Improving a minibinder against a bacterial beta-barrel protein

Target sequence: MKRLLLFTILPVLFVSPQTFVNPYFGFQTGLNYSIFDPKDEAGNLTGLGFQFGLGMGIEFLNTFDLEIAPSFRTTSFERTVLNIETGADFKNFYIPFIFKLRAGTLPVVNPYLGLGIAGNFQIDGTAYVGSFKSSIDDLENDLLFLVSVGTDIKLAKIKLTPDFKFNYNLTADDPDTEDRSEENYDFHFSFGISYAP

Starting binder, 80 residues: EKISEEERKRILRELKKRIEELEKEVSGPRGSGYRRAMLRILLQIYDNYENNDNLDEDDREVAQAFYKGDKIVFFPRARQ

Predicted structure:
């Protein structure tokens, strides 16, 4: 009989089944500060944008969390050259996938650290030089690496989540064109409200 | 106030040089939606400057920025 081998490799878990999986769903809104560094003499292009989206996920063992947060967000990249504003504005779908580690020890405030990836899919773009504008055709999709820090503030079945993300664009550079490595990254502050039964 | 004909010709020369550089980039492997949009903007500025003696202040400032800032690169890169 092979019953002994099966039992020796099957560890006994002490975790309560009813707290094993805790889903949540909500909304989030935020601001981002985006940077594009073309590695040239004229400096970085920067700008502010906003985000509005969903936030949904699953907590495991009150410690681990997997989240997806499909969002609409704007990004803006501008610099001033000889008193002329030059840059581009984008509208994007921003879809982060985040693995979070929660402290899990506080009754109301539950801080976390997160790592993840995001897709950023441009859906509209406008280039400009001063008052002259033109739409950008051939929009880009990018893969971002992200780090997240934040906390949950739980009030009954409502969860409030202030969050900070740093997004780094992994696909901004093309090593085939020049010796310079262009960089794109953003700082993203958000505030979420979730139902967490 | 109007610019001198000599200054206007200098500005048109620099704009044409910049347009030709960008046309090469757009048709090559460095082509991007952004560079195509910038090319359309430069062609519009050139046409306004060539065909309109009564340029508004924004048109003049943009053309003079390109003339004076030959090392200043508008959003230079998309991918490839």
């Amino acid at each position: 009989m092979k019953r002994l081998l099966l039992f020796t490799i099957l560890p006994v878990l002490f975790v309560s089944p009813q707290t094993f999986v805790n889903p949540y769903f909500g909304f989030q809104t935020g601001l981002n500060y985006s940077i594009f560094d073309p590695k040239d003499e004229a400096g970085n292009l920067t700008g502010l944008g906003f985000q509005f989206g969903l936030g949904m996920g699953i907590e495991f063992l009150n410690t681990f969390d997997l989240e997806i947060a499909p969002s609409f967000r704007t990004t803006s990249f501008e610099r001033t050259v000889l008193n002329i504003e030059t840059g581009a504005d984008f509208k994007n779908f921003y879809i982060p996938f985040i693995f979070k580690l929660r402290a899990g020890t506080l009754p109301v405030v539950n801080p976390y650290l997160g790592l993840g990836i995001a897709g950023n899919f441009q859906i509209d773009g406008t280039a400009y030089v001063g008052s002259f504008k033109s739409s950008i055709d051939d929009l880009e999709n990018d893969l971002l690496f992200l780090v997240s820090v934040g906390t949950d503030i739980k009030l009954a079945k409502i969860k409030l989540t202030p969050d900070f993300k740093f997004n780094y664009n992994l696909t901004a550079d093309d090593p085939d064109t020049e010796d310079r490595s262009e960089e794109n990254y953003d700082f993203h502050f958000s505030f979420g409200i979730s139902y967490a039964p | 106030e109007k610019i001198s004909e000599e200054e206007r010709k200098r500005i048109l020369r620099e704009l044409k040089k910049r347009i030709e550089e960008l046309e090469k980039e757009v048709s090559g492997p460095r082509g991007s939606g952004y560079r195509r949009a910038m090319l359309r903007i430069l062609l519009q500025i050139y046409d306004n400057y060539e065909n309109n003696d009564n340029l508004d202040e924004d048109d003049r400032e943009v053309a003079q920025a390109f003339y004076k800032g030959d090392k200043i690169v508008f959003f230079p890169r998309a991918r490839q």

The target is an outer membrane protein with a beta-barrel domain, from a candidate division WOR-3 bacterium. The binder's second helix lies along the target's strand residues Ala127 to Ser135 and reaches the loop holding Ile136, Asp137 and Asp138. Its third helix touches target Ile84 and Phe132. Every structure and binding effect here is computed, not measured. Each mutant is made from, and compared with, the current lead, which at first is the starting binder.

1. Problem: Is predicted binding gained or reduced with G31E+E61N+V73Y+R77Y? Solution: Gained, and this mutant becomes the current lead. The pose shifts, and Asn61 in the third helix rests against target Ile84, which glutamate only grazed. A neutral side chain may sit more easily there. In the binder's loops, Tyr77 newly brushes target Glu182, Tyr73 has no steady partner, and Glu31 brings a like charge near target Asp138. No single substitution can be credited.

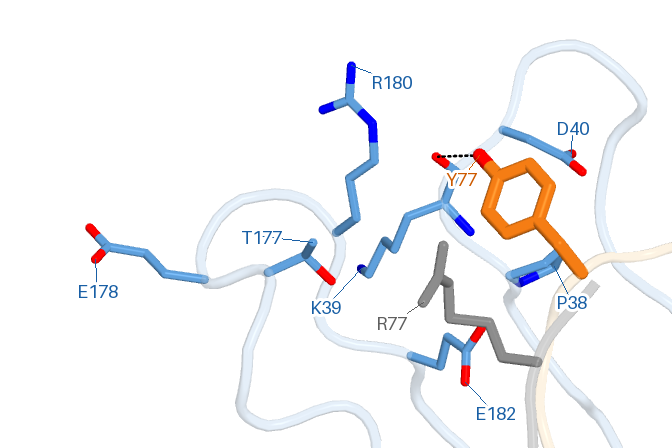
R77Y near target Pro38, Arg180 and Glu182, with the old side chain gray, the new one orange and target residues blue. Dashes in these pictures mark polar contacts in a single prediction; some don't hold up in repeat predictions, and the text doesn't count them.

2. Problem: Had the binder carried A37G+I45F+R79A+Q80E, would its predicted hold be firmer? Solution: No, far less firm, and no reliable pose emerges. In the lead's second helix, Ala37 meets target Ile136 and Ile45 meets target Phe132. Glycine may loosen that helix and phenylalanine may crowd it, while the tail substitutions add negative charge near target Glu140.

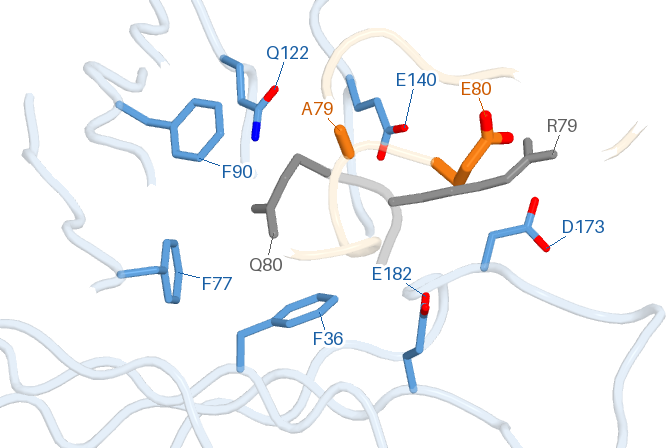
Q80E and R79A, overlaid on the earlier pose, near target Phe36, Glu140 and Asp173.

3. Problem: If I introduce A37Y+N61D, does predicted binding go down? Solution: Yes, it drops. Tyr37 keeps alanine's contact with target Ile136 and adds hydrogen bonds to the backbone of target Asp137 and Asp138. However, the binder moves, and Arg36 loses its salt bridge to target Asp137. Asp61 also leaves target Ile84, perhaps because a charge suits that oily surface poorly.

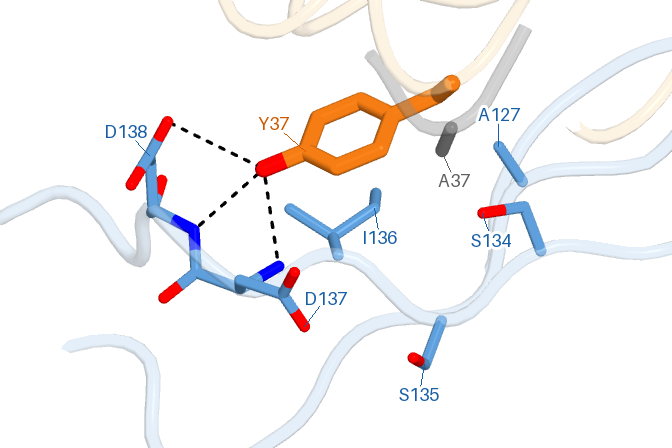
A37Y beside target Ile136, Asp137 and Asp138.

4. Problem: Does Q44G+I72Y bring a predicted gain or reduction in binding? Solution: A reduction. Gln44 lies against target Phe132 and hydrogen-bonds to the backbone of target Lys133, whereas glycine, lacking a side chain, only skims Phe132. Neither Ile72 nor Tyr72 has a steady partner, so position 44 is the likelier cause.

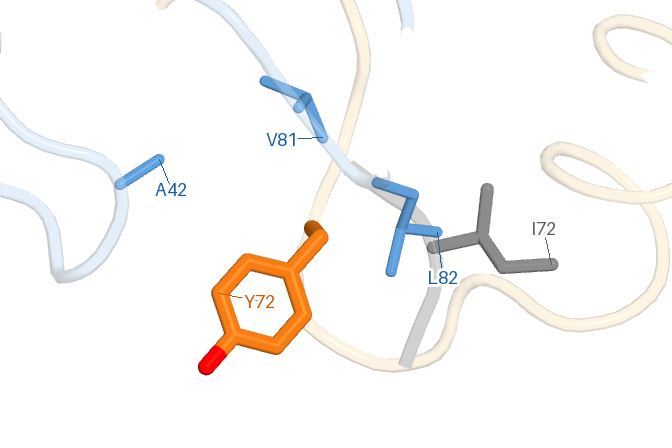
I72Y near target Ala42, Val81 and Leu82.

5. Problem: Had G33V+A37V+Q44K+P76L been made, would the modelled grip be firmer? Solution: No, much weaker, with no dependable pose. Gly33 and Ala37 face the target's Ile136 loop, where branched valines may fit badly. Lys44 may also forfeit glutamine's hydrogen bond to target Lys133. Pro76 has no steady contact to lose.

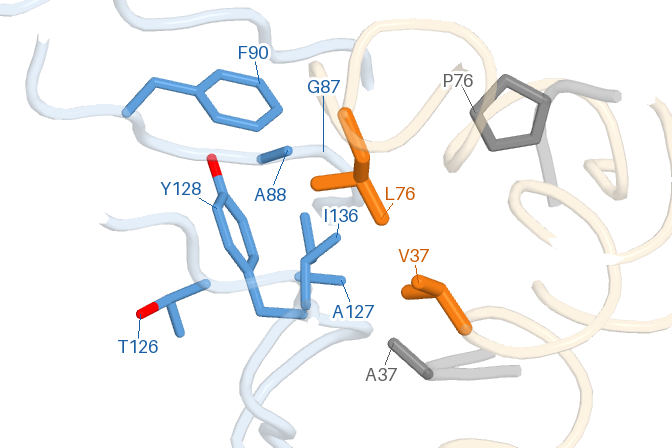
P76L and A37V, overlaid on the earlier pose, near target Ala88, Ala127 and Ile136.

6. Problem: If I make G33N+I72W, does computed binding fall? Solution: Yes, steeply. Where Gly33 only brushes the target loop, Asn33 presses on target Asp138 and hydrogen-bonds to its backbone. Trp72, like isoleucine, finds no steady partner. The contacts do not explain the loss, though a side chain at 33 might force the observed shift in the modelled pose.

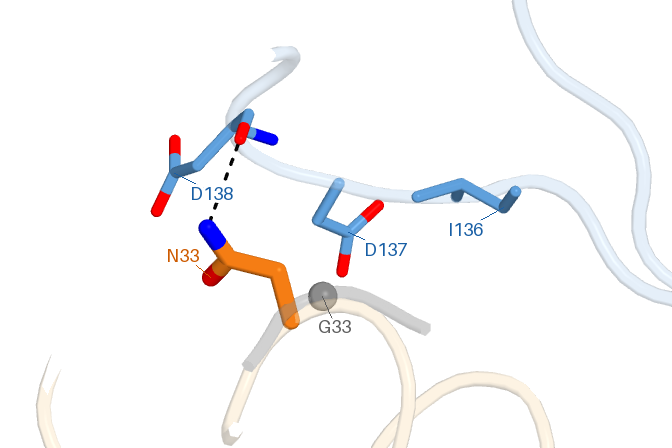
G33N beside target Ile136, Asp137 and Asp138.

7. Problem: With E14M+D58H, is predicted binding gained or reduced? Solution: Gained, so both substitutions join the current lead. Asp58 in the third helix has no steady contact, but His58 settles against target Ile84, plausibly because a largely neutral ring packs better than a carboxylate. As the pose shifts, Asn61 hydrogen-bonds to the backbone of target Leu82, and Tyr77 reaches target Phe36. Position 14 stays out of contact, though an indirect effect is possible.

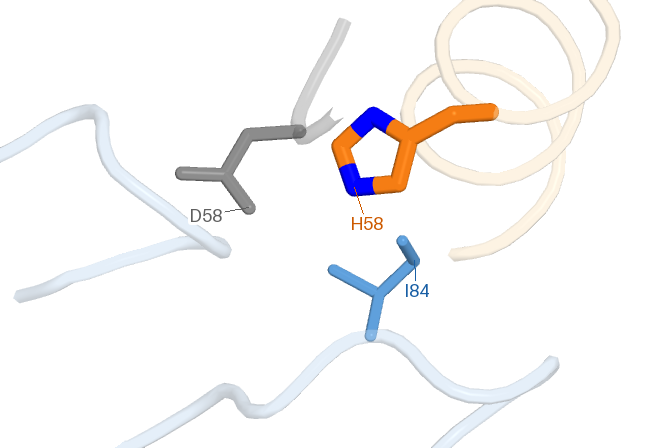
D58H beside target Ile84, with the old binder overlaid on the new pose.

8. Problem: Would F66K+D70K+Y73R+F75Y have given a firmer predicted hold? Solution: No, a far weaker one, without a trustworthy pose. The lead's Phe66 covers target Val129, and Phe75 sits against target Thr86. Lysine at 66 puts a charge into a hydrophobic contact, a plausible cause, although the other substitutions may contribute.

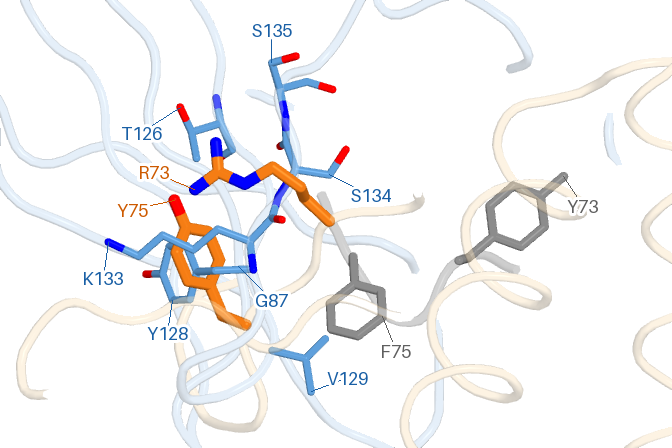
F75Y and Y73R, overlaid on the earlier pose, near target Gly87, Tyr128 and Val129.

9. Problem: If I introduce G33A+F75M, does predicted binding go down? Solution: Yes, it drops. Ala33 presses on target Asp137 and Asp138, which glycine only grazes. Met75 gives up phenylalanine's contact with target Thr86, and Tyr77 leaves target Phe36. Crowding at 33 or the missing ring at 75 could be responsible.

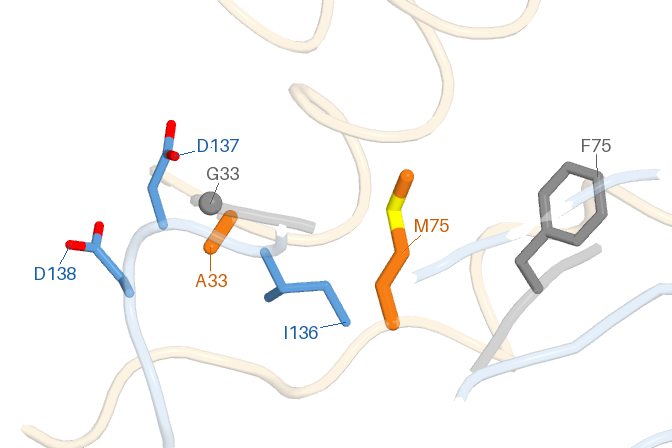
F75M and G33A with target Ile136, Asp137 and Asp138, the old binder overlaid on the new pose.

10. Problem: Is modelled binding gained or reduced with A37P+I41V? Solution: Greatly reduced. Ile41 spans the target strands from Ala127 to Ser134, and the shorter valine no longer reaches Ala127 or Tyr128. Pro37 keeps only a glancing touch on target Ile136 and may distort the helix. Neighbouring Arg36 loses its salt bridges to target Asp137 and Asp138.

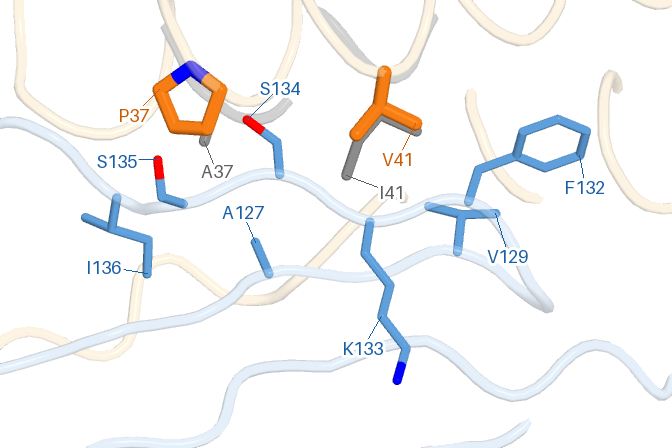
I41V and A37P against target Ala127, Val129, Phe132 and Ile136.

11. Problem: Had the binder carried N61W+Y73G+F75I+R79L, would it be expected to hold more firmly? Solution: No, less firmly. Trp61 still meets target Ile84 but loses asparagine's hydrogen bond to target Leu82, and Ile75 leaves target Thr86. Leu79 trades target Glu140 for target Phe36 and Phe77, while Gly73 makes a backbone hydrogen bond to target Arg79. These gains apparently fail to offset the losses, which include Ala65's contact with target Val81.

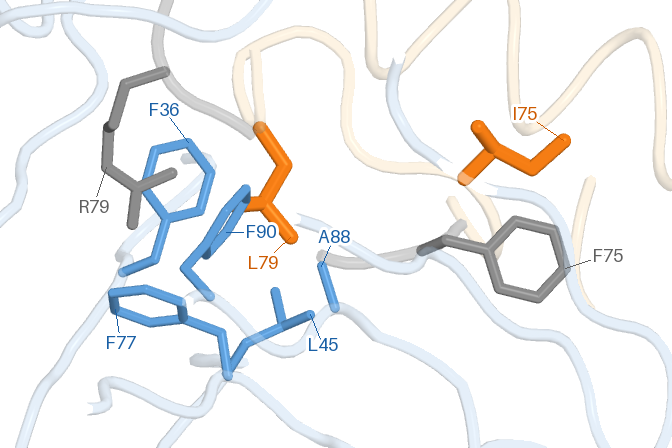
R79L and F75I near target Phe36, Phe77 and Phe90, with the old binder overlaid on the new pose.

12. Problem: If I make I41F+Y77I, does computed binding decline? Solution: Yes, sharply. Phe41 touches the same target residues as isoleucine, but the binder shifts, parting Tyr34 from target Ala127 and Ala37 from target Ile136. The bulkier ring may prop the helix away. Ile77 also abandons tyrosine's contacts with target Phe36, Asp174 and Glu182.

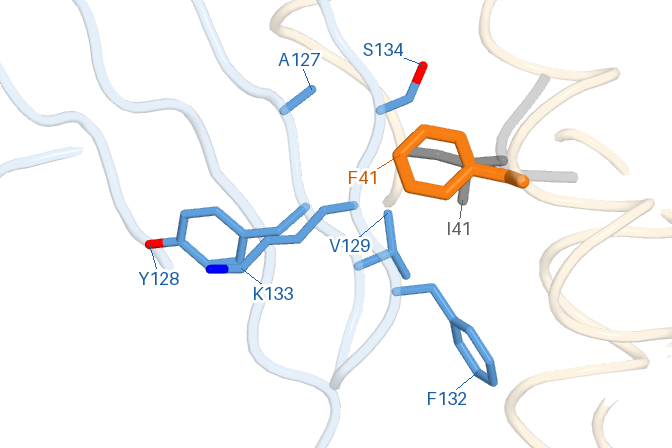
I41F against target Ala127, Val129 and Phe132.

13. Problem: Is predicted binding gained or reduced with Q64L+K68I? Solution: Gained, making this the current lead. In the third helix, Leu64 nestles against target Leu82, a hydrophobic match that glutamine only brushes. Ile68, however, has less contact with target Val81 than lysine does. In the shifted pose, Tyr77 leaves target Phe36, Ile72 meets target Phe36 and Pro38, and Tyr73's backbone hydrogen-bonds to target Glu182. The benefit may lie partly in this rearrangement.

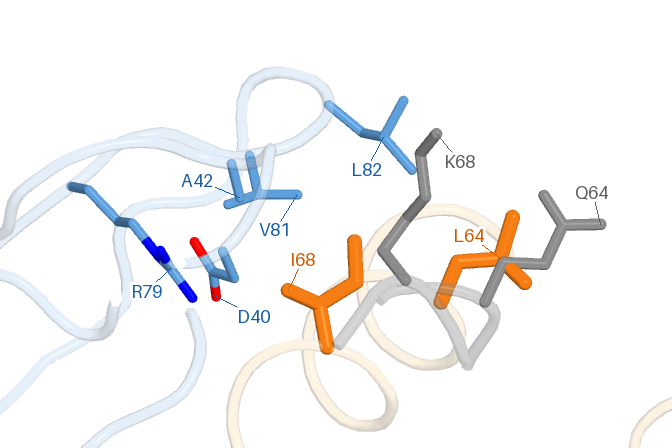
K68I and Q64L near target Arg79, Val81 and Leu82, with the old binder overlaid on the new pose.

14. Problem: Would E31K+A37E+Y73R+F74E have made the modelled hold firmer? Solution: No, far weaker, and no convincing pose is found. Lys31 removes a like charge near target Asp138, but Glu37 places one by the same acidic loop. Glu74 replaces a ring lying on target Phe36, Phe77 and Ala88, and burying a charge there is probably costly. Tyr73's hydrogen bond uses only its backbone, so the effect of Arg73 is unclear.

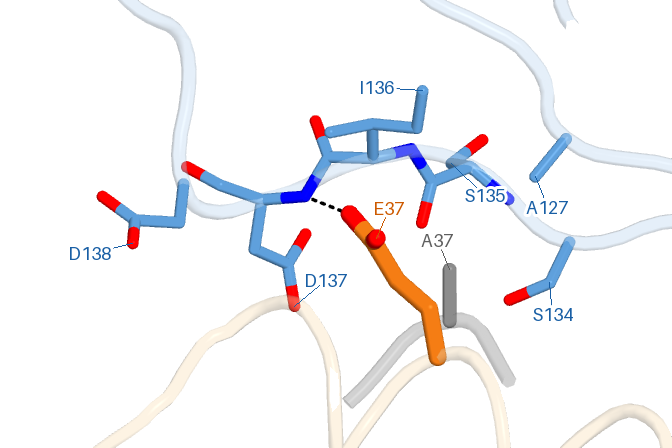
A37E near target Ile136, Asp137 and Asp138.

15. Problem: If I introduce R36E+I41Y+N61T+V62T, does predicted binding go down? Solution: Yes, heavily, with no reliable pose. Glu36 would face target Asp137 and Asp138 with repulsion where arginine forms salt bridges. Tyr41 adds bulk over the target strands, Thr61 may not reach the backbone of target Leu82, and Thr62 brings a hydroxyl to target Ile84 and Phe132. Any of these could contribute.

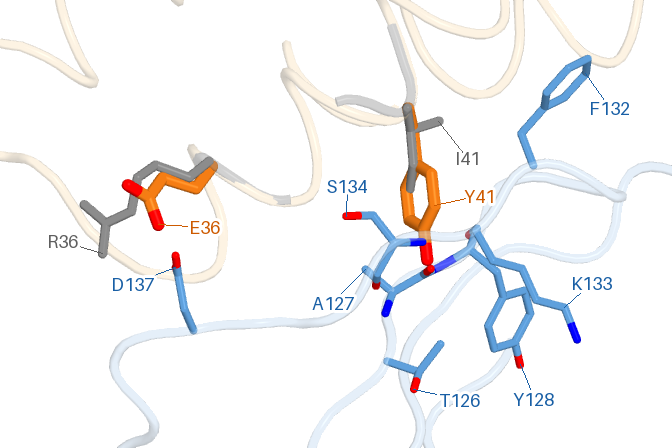
I41Y and R36E, overlaid on the earlier pose, near target Ala127, Phe132 and Asp137.

16. Problem: Is computed binding gained or reduced with R30S+R36N+N61I+F74Y? Solution: Greatly reduced. Ser30 leaves target Asp176, and neutral Asn36 loses the salt bridges to target Asp137 and Asp138. Ile61 still lies on target Leu82 and Ile84, but its side chain cannot hydrogen-bond. Tyr74 departs from target Phe36, Phe77 and Ala88, perhaps because that patch does not accommodate a hydroxyl.

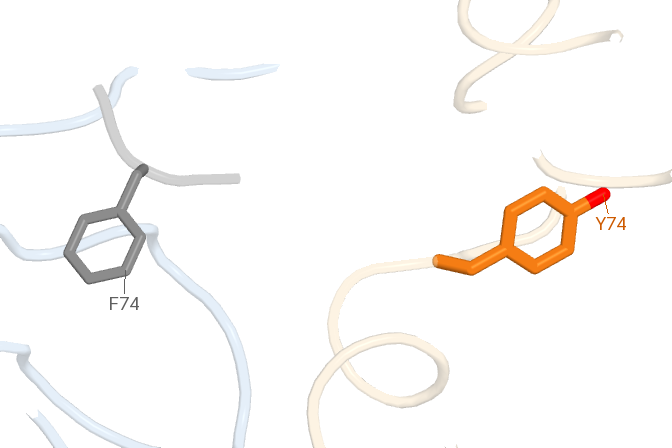
F74Y, with the old binder overlaid on the new pose and no target residue close enough to draw.

The best design is mutant 13, carrying E14M+G31E+D58H+E61N+Q64L+K68I+V73Y+R77Y. It is predicted to bind far better than the starting binder, and its interface is modelled with confidence.

Final binder: EKISEEERKRILRMLKKRIEELEKEVSGPRESGYRRAMLRILLQIYDNYENNDNLDEHDRNVALAFYIGDKIYFFPYARQ

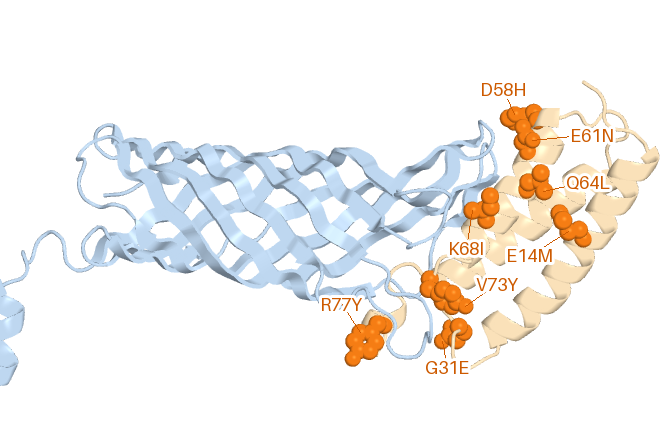
The final complex, with the target pale blue, the binder pale orange and side chains that differ from the start as orange spheres.

Because substitutions always come in groups, preferences at single positions are inferences. On the second helix, the predictions favor a positive Arg36 facing target Asp137 and Asp138, Gly33 and Ala37 beside target Ile136, and a medium-sized aliphatic Ile41 across the strands. Around target Phe132 they favor keeping Ile45 and Gln44, which, like Arg40, also hydrogen-bonds to the target backbone.

On the third helix they favor mostly uncharged side chains over target Val81, Leu82 and Ile84: His58, Val62, Leu64, Ala65 and the hydrogen-bonding Asn61. Phe66 covers target Val129. In the tail they favor aromatic rings, with Phe74 and Phe75 on target Phe36 and Phe77, and Tyr77 against the target's Thr171 to Pro175 loop.

The changes to avoid, by these predictions, are a side chain at 33, a replacement for Ala37 or Ile41, loss of the positive charge at 36, and charges on the hydrophobic patches. An extra contact is no guarantee of better predicted binding, especially when established ones are lost along the way.